Researcher: A histidine sits in a loop of our target, a bacterial MmcQ/YjbR family DNA-binding protein, and a nanobody is modelled against it.

The target sequence is: MEVDFFREYCLSKGNTTESQPFGFDNVVFKLGKKIFAILSFSDYNPTCNLKCSPEFALELREKYPQVKPGYHMNKQHWNTLELNTGLGDEIILELIDHSYTLIANSLSKSERIELGI

The starting nanobody is: QVQLQESGGGLVQAGGSLRLSCAASGRTDGLKVMAWFRQTPGKEREFVAAIQLSDGDTLYADSVKGRLTISRGNAKNTVSLQMNVLKPDDTAVYYCAANKDGNWYEYDYWGQGTQVTVSS

Predicted starting complex, target first:
């Protein structure tokens, strides 16, 4: 998956923002104030961090060599995905949606009111 | 339930050095990552550095690499920030942060901050 397409898809979701608080090699995508995706890029090995349910994360890591325990994230609840080593675009989009949904469901009542959701 | 106390801030001339410390108290069992952020008036908090307490692995903002060093202190759940070759742009309130979930990008516990002022 192209990094620009990954970025555009993340921003197309509701109430999302992007920033680079940790340097030029990382883009952080938030729903309100909570991170749902991190895009990390290098010359030839872009990756992302996405939140995942613990049981589904283990299944994905067993099935796909491109899915690894979250780098600099809680390894039970986050995966690191390689974006350009054969993991299909449809799977990556589904995992973005899964992460976004998990973060949306974790918002407090006051946070949901602030965001209009 | 976790209290963080920063210390070691103050006034220093450009090119000088400071060492900040942060100690966690209260319900500190299970702390995994501690970090430093900084903020100037009218701007958002900026990440500076983080350290994993279990193994000392670190992460730095690009703007501070090579000048600022985070390390674990001698006491449990204590971290320090060694600040070298300070510039006027390093003037900010420095906040200690911590979490128990092991996420290096989000923090649940925050200190009150310590002022660092770098004069030209």
């Amino acid at each position: 998956m192209e990094v620009d397409f990954f970025r555009e898809y993340c921003l197309s979701k509701g109430n999302t923002t992007e920033s680079q608080p940790f340097g030029f090699d990382n883009v952080v995508f938030k729903l309100g104030k909570k991170i749902f995706a991190i895009l990390s890029f290098s010359d030839y090995n872009p990756t992302c961090n996405l939140k995942c349910s613990p049981e589904f994360a283990l299944e994905l890591r067993e099935k796909y060599p491109q899915v690894k325990p979250g780098y600099h994230m809680n390894k039970q609840h986050w995966n690191t995905l390689e974006l350009n080593t054969g993991l299909g675009d449809e799977i990556i989009l589904e995992l973005i949606d899964h992460s976004y949904t998990l973060i949306a469901n974790s918002l407090s009542k006051s946070e949901r009111i602030e965001l209009g959701i | 339930q976790v209290q963080l106390q920063e210390s070691g801030g103050g006034l220093v001339q450009a090119g000088g050095s400071l060492r900040l410390s942060c100690a966690a108290s209260g319900r500190t069992d299970g702390l995994k990552v501690m970090a430093w952020f900084r903020q100037t008036p009218g701007k958002e908090r900026e990440f500076v550095a983080a350290i994993q307490l279990s193994d000392g692995d670190t992460l730095y903002a690009d703007s501070v690499k090579g000048r600022l060093t985070i390390s674990r202190g001698n006491a449990k759940n204590t971290v320090s920030l060694q600040m070298n070759v300070l510039k006027p742009d390093d003037t900010a309130v420095y906040y200690c942060a911590a979490n128990k979930d092991g996420n290096w990008y989000e923090y649940d516990y925050w200190g009150q901050g310590t002022q660092v002022t770098v004069s030209s």

How do they meet?

Modeller: That histidine is His72, followed by Met73 and Asn74. The site also includes a loop bearing Pro21, Phe22, Gly23 and Phe24, and the strand residues Ile35 and Ile38. The nanobody reaches it mainly through CDR3, with further contacts from CDR2 and the framework. Numbering is sequential along each chain, not by an antibody scheme.

Every structure and outcome here is computed, and none has been confirmed by experiment. Each step is made on the parent sequence, the best design so far, and compared with it.

Researcher: Should I expect Y105F to boost binding?

Modeller: No, expect no real change. The binder's Tyr105, in CDR3, rests against the target's Phe22, Ile38, His72 and Met73, and phenylalanine keeps all those contacts. The hydroxyl seems dispensable in this largely nonpolar patch. With nothing gained, the parent sequence stays.

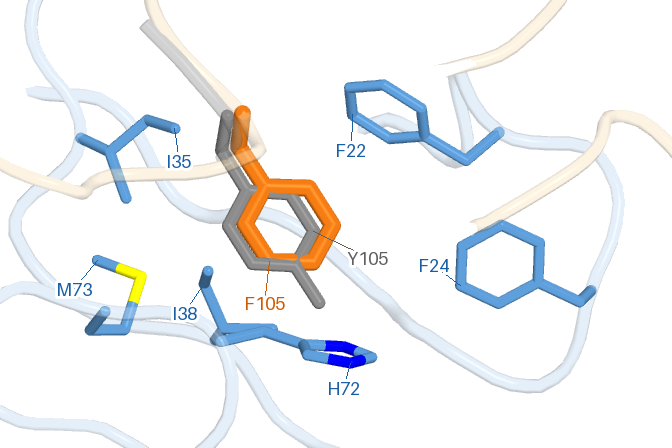
Y105F near the target's Phe22, Ile38, His72 and Met73, with the old side chain gray, the new one orange and target residues blue. Throughout, dashed lines are the polar contacts of just the one model drawn; the text follows the consensus of the predictions, so the two can differ.

Researcher: Will the target be bound less tightly after N103W?

Modeller: Yes, much less tightly, by prediction. Asn103 in CDR3 lies against the target's Met73. With tryptophan, the binder can no longer be placed reliably. A large double ring may not fit where a small polar amide sits. The swap is dropped.

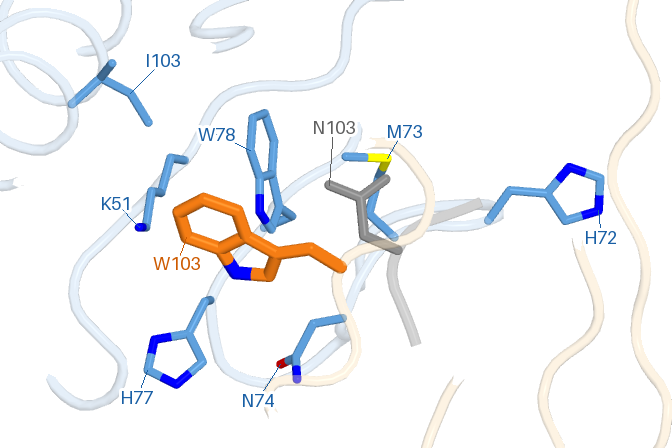
N103W with the target's His72, Met73, Asn74 and Trp78.

Researcher: Is Y105M a favourable change for binding?

Modeller: No, it is predicted to be unfavourable. The ring's contacts give way to an uncertain pose. Methionine is hydrophobic but flexible, and since phenylalanine serves here, I infer that a flat, rigid face matters. Tyr105 stays.

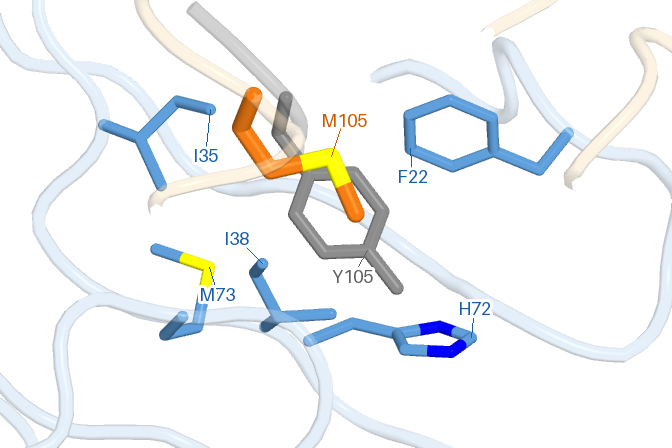
Y105M beside the target's Phe22, Ile38, His72 and Met73.

Researcher: Quick sanity check on D101N+N103T: gain, loss, or wash?

Modeller: A predicted loss. In the parent's CDR3, Asp101 hydrogen-bonds through its backbone to the target's Asn74, while Asn103 touches Met73. The variant has no dependable pose. Removing a charge or adding a branch near the backbone could disturb the loop, but I can't separate the two swaps. Neither is kept.

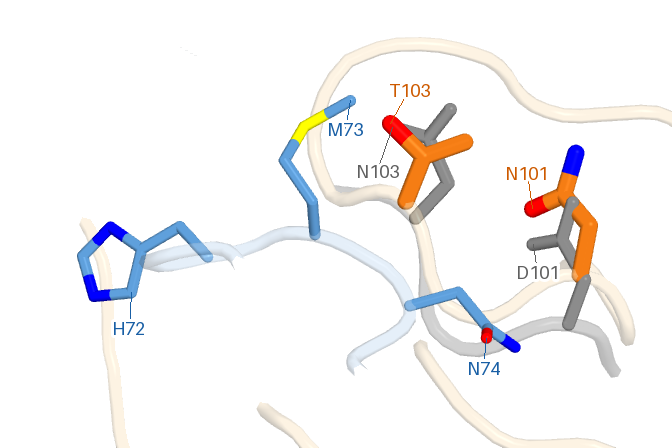
D101N+N103T next to the target's His72, Met73 and Asn74.

Researcher: Is the E106V variant a stronger binder than the parent sequence?

Modeller: No, it is modelled as weaker. Glu106, also in CDR3, leans on the target's Ile35 and hydrogen-bonds to its backbone. Valine is shorter and has no side-chain atom able to make that bond, which may be why its complex is poorly defined. Glu106 stays.

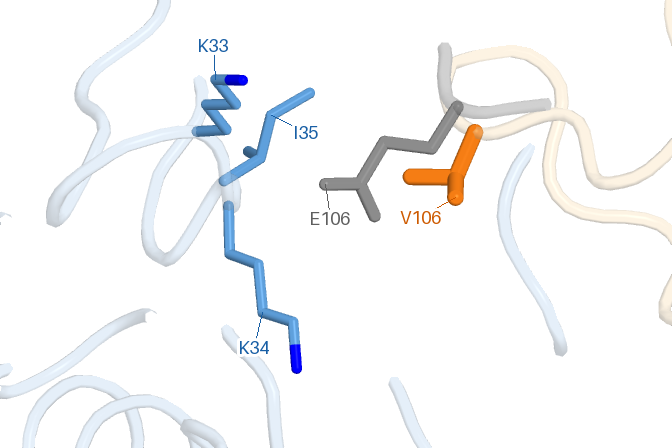
E106V near the target's Lys33, Lys34 and Ile35.

Researcher: What consequence does E106L have for binding?

Modeller: Predicted binding becomes weaker, so it is set aside. Leucine still touches the target's Ile35 and also reaches Pro21, but the hydrogen bond is gone. Extra nonpolar contact apparently doesn't make up for losing the carboxylate.

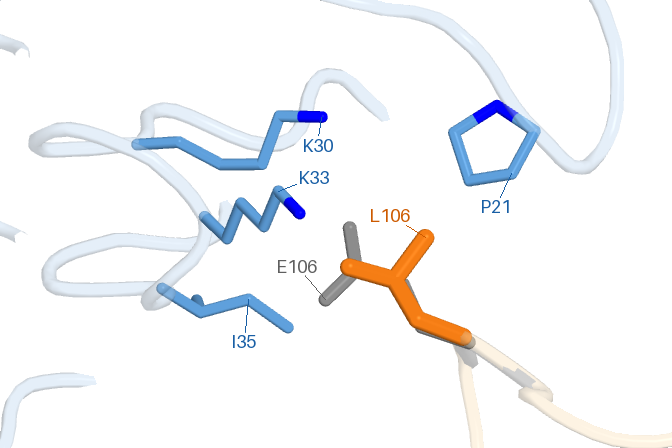
E106L with the target's Pro21, Lys33 and Ile35, the old binder laid onto the new pose.

Researcher: Should I expect N103I+W104Y to boost binding?

Modeller: No, expect a large decline. Trp104 in CDR3 lies on the target's His72, and their backbones share a hydrogen bond. Next door, Asn103 meets Met73. After both swaps the binding arrangement is unresolved. This step alone can't say which is responsible, and both are discarded.

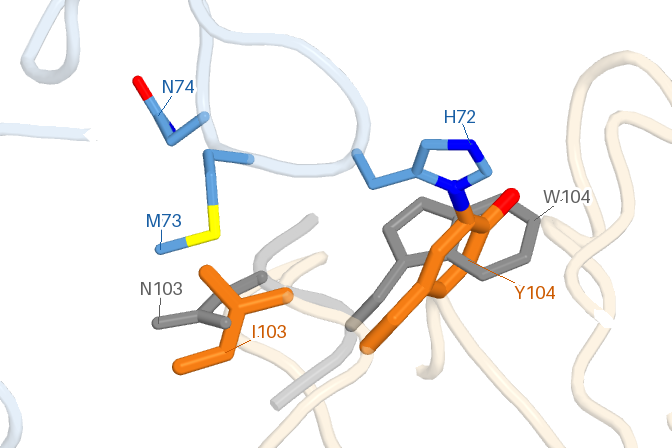
N103I+W104Y alongside the target's His72, Met73 and Asn74.

Researcher: Will the target be bound less tightly after Y105I?

Modeller: Yes, less tightly in the prediction. Like methionine, isoleucine leaves the pose in doubt. Its short, branched shape probably can't span the target's Phe22, Ile38, His72 and Met73 as an aromatic ring does. The parent keeps its tyrosine.

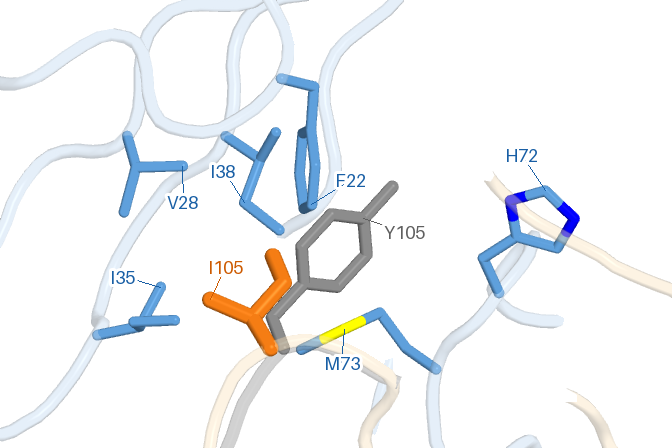
Y105I among the target's Phe22, Ile38, His72 and Met73.

Researcher: Is D101H+E106N favourable?

Modeller: No, it is computed to be unfavourable. The parent's hydrogen bonds from Asp101 to the target's Asn74 and from Glu106 to Ile35 can't be traced, because the variant has no trustworthy placement. CDR3 loses two negative charges, one near the target's Lys33 and Lys34, though either swap could be the cause. The parent stands.

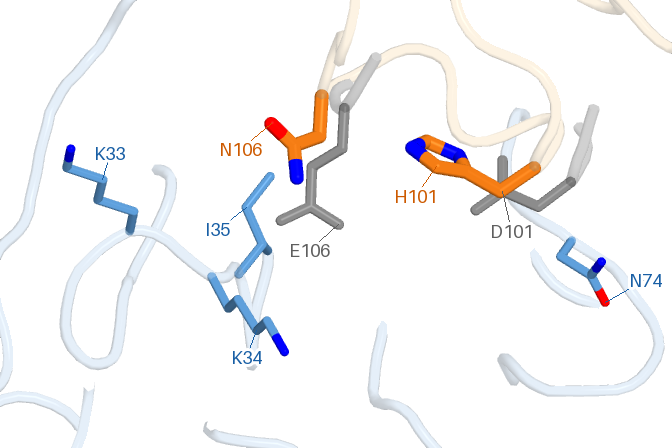
D101H+E106N with the target's Lys33, Lys34, Ile35 and Asn74.

Researcher: And T58S: gain, loss, or wash?

Modeller: A predicted wash. Thr58 in CDR2 only grazes the target's His72, and serine makes no consistent contact. A methyl group at the rim seems to count for little, so Thr58 remains.

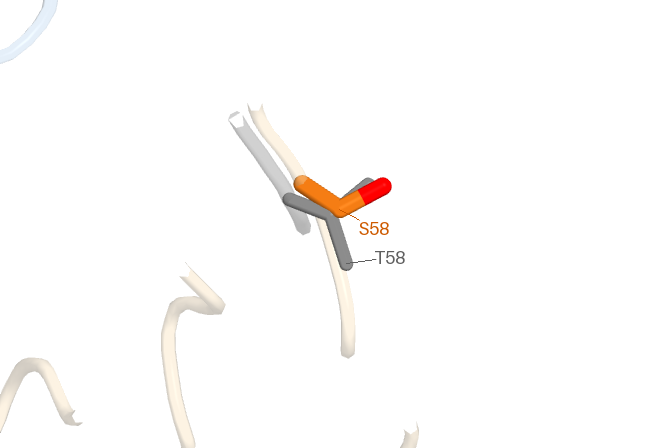
T58S, with no target residue close enough to be drawn.

Researcher: Is the D57K+E106N variant stronger than the parent sequence?

Modeller: No, it is predicted to be far weaker and is rejected. Asp57 in CDR2 just brushes the target's His72, while Glu106 bonds to Ile35. With both replaced, no convincing pose emerges. Both pairs containing E106N fare badly, but it never appears alone, and the charge reversal at 57 may contribute here.

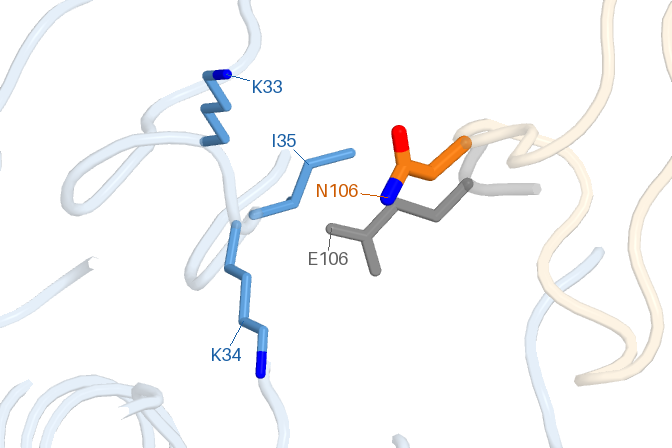
E106N near the target's Lys33, Lys34 and Ile35.

Researcher: What does W104Y alone do to binding?

Modeller: Predicted binding is essentially unchanged, so the parent stays. Tyrosine keeps both the packing on the target's His72 and the backbone hydrogen bond, which needs no particular side chain. That points to N103I as the likelier source of the large decline with N103I+W104Y.

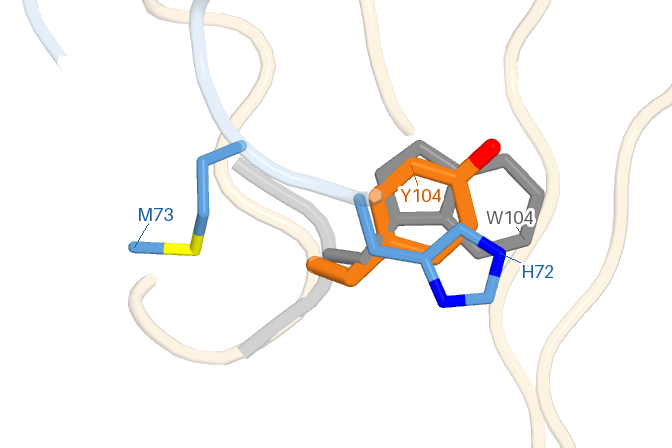
W104Y beside the target's His72 and Met73.

Researcher: Should I expect a boost from D101Q+N103V?

Modeller: No, expect a steep decline. The parent's contacts with the target's Asn74 and Met73 give way to an unreliable pose, and the pair is dropped. Every variant replacing Asn103 has lost ground. Asparagine may support a turn that bulky or branched residues disfavour, though D101Q could share the blame.

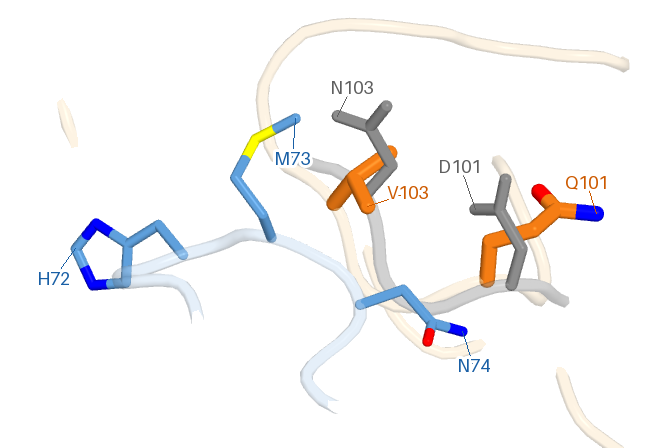
D101Q+N103V with the target's His72, Met73 and Asn74.

Researcher: Will the target be bound less tightly after D57H?

Modeller: No, about equally tightly, as modelled. Histidine skims the target's His72 much as aspartate does, so this parent appears not to depend on a negative charge there. Asp57 is retained.

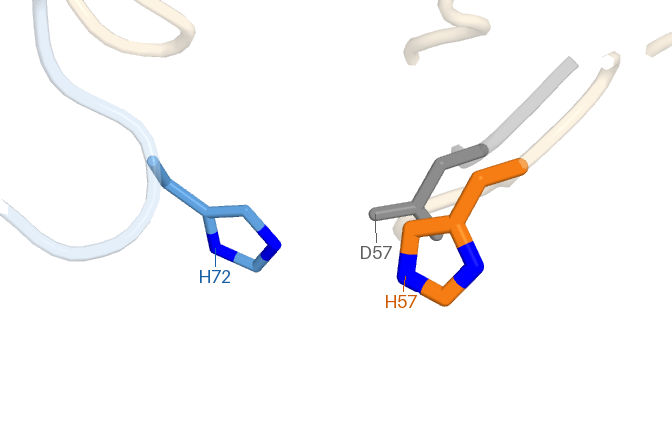
D57H next to the target's His72.

Researcher: Is W104F+E106D a favourable change?

Modeller: No, the prediction is unfavourable. The parent's hold on the target's His72 and Ile35 gives way to an uncertain placement. Aspartate keeps the charge but may fall short of the Ile35 backbone, although the smaller ring at 104 could also matter. The pair isn't adopted.

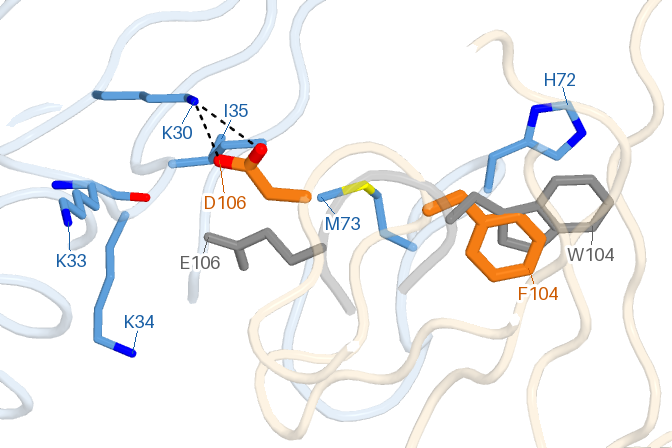
W104F+E106D near the target's Lys33, Lys34, Ile35 and His72.

Researcher: Quick check on D57N: gain, loss, or wash?

Modeller: A computed wash. Asparagine loses even the faint touch on the target's His72 at no evident cost, which fits a peripheral role for position 57 in this parent. Nothing is carried forward.

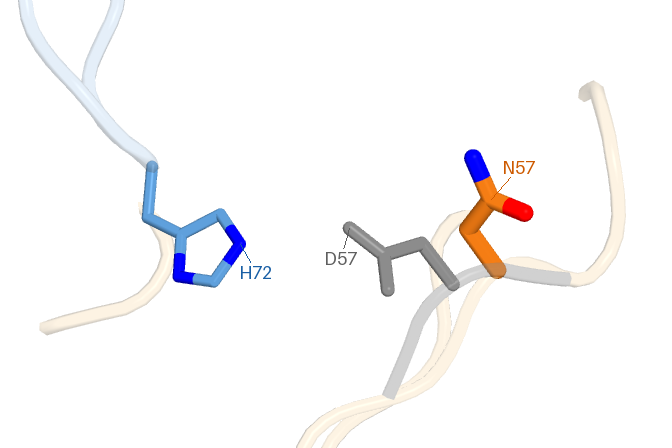
D57N with the target's His72.

Researcher: Is the G102H variant a stronger binder than the parent sequence?

Modeller: Yes, it is predicted to be stronger. Gly102 in CDR3 makes only glancing contact with the target's His72, Met73 and Asn74. His102 forms a hydrogen bond with Asn74, backbone to backbone, while Asp101's backbone bond to that residue disappears. Since the new bond doesn't involve the ring, I suspect that replacing flexible glycine settles the loop in a better shape. G102H joins the parent sequence.

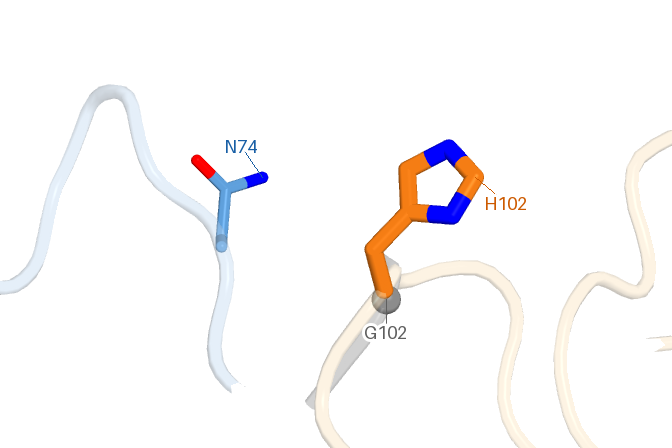
G102H beside the target's Asn74.

Researcher: What consequence does W104F+E106D have on this new parent?

Modeller: Little to none; predicted binding is about the same, and the pair is left out. Phe104 keeps the packing and backbone bond with the target's His72, but Asp106 has no lasting target contact. Elsewhere, the binder's Asp57 and the backbone of Thr58 gain hydrogen bonds to His72. In the framework, Phe37 leaves the target's Phe22, and Phe47 loses a backbone bond with Pro21.

The same pair is a loss without His102, so its effect depends on the background. Perhaps the altered loop lets the CDR2 contacts compensate.

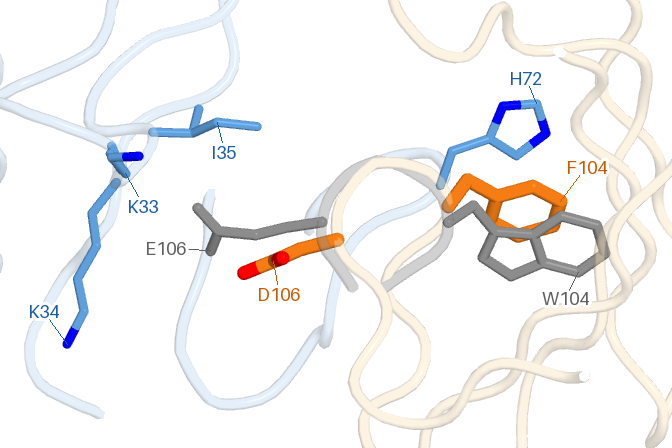
W104F+E106D with the target's Lys33, Lys34, Ile35 and His72.

Researcher: Should I expect Q52D+W104L to boost binding?

Modeller: Yes, a large boost is predicted, and both swaps are kept. Position 52 in CDR2 has no stable target contact as either glutamine or aspartate. Leu104 preserves the packing and backbone bond with the target's His72, so an aromatic ring isn't required. The binder's Asp57 gains a hydrogen bond to His72, Leu59 packs against Phe22, and Asp62 bonds to the backbone of Phe24. Phe37's contact with Phe22 and Phe47's backbone bond with Pro21 are lost.

A smaller residue at 104 might let the binder reseat, or Asp52 might act indirectly. Neither swap is isolated, and some of the same shifts accompany the neutral W104F+E106D, so the contacts don't fully explain the gain.

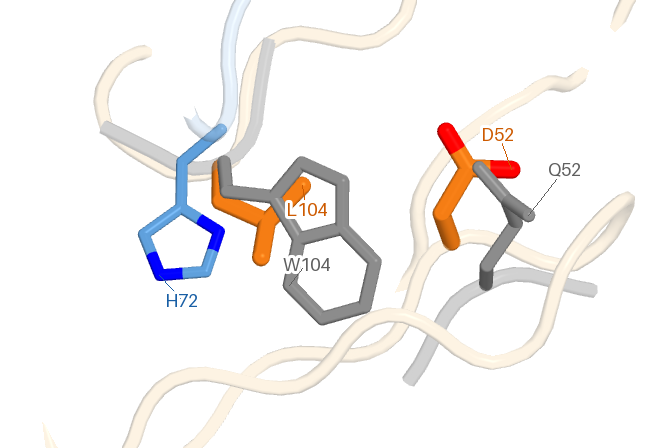
Q52D+W104L with the target's His72.

Researcher: Which design comes out best overall?

Modeller: The one carrying Q52D+G102H+W104L. It is predicted to bind far better than the starting nanobody, and its interface is modelled with confidence.

Its sequence is: QVQLQESGGGLVQAGGSLRLSCAASGRTDGLKVMAWFRQTPGKEREFVAAIDLSDGDTLYADSVKGRLTISRGNAKNTVSLQMNVLKPDDTAVYYCAANKDHNLYEYDYWGQGTQVTVSS

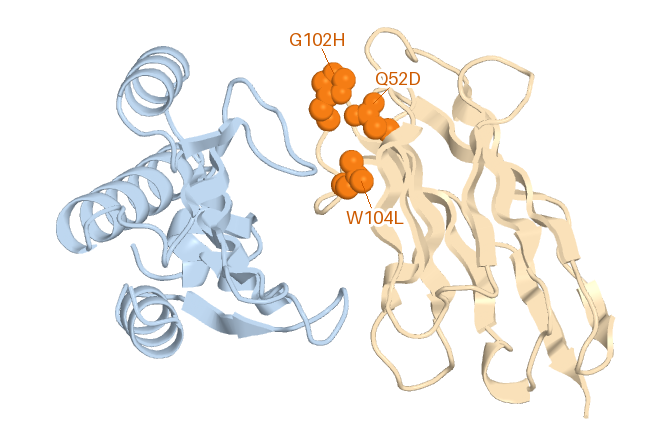
The whole final complex, with the target pale blue, the binder pale orange and the side chains changed by Q52D+G102H+W104L as orange spheres.

Researcher: So what does this target want from a binder?

Modeller: The predictions favour a CDR3 that pairs its backbone with the target's His72 and Asn74, here through Leu104 and His102, with Asp101 also bonding to Asn74. Histidine is preferred over glycine at 102. Position 104 accepts tyrosine as well as tryptophan, and the best design has leucine there together with Asp52.

They favour an aromatic ring at 105, tyrosine or phenylalanine, to cover the target's Phe22, Ile38, His72 and Met73. They also favour asparagine at 103, and glutamate at 106, long and polar enough to reach the Ile35 backbone. Around that core, the binder's Phe47 and Leu59 supply nonpolar contact with Phe22, while Asp57 and Asp62 hydrogen-bond to His72 and the Phe24 backbone.

They discourage methionine or isoleucine at 105, valine or leucine at 106, and tryptophan at 103. Branched residues at 103 and replacements for Asp101 also look risky, though that evidence comes only from paired swaps.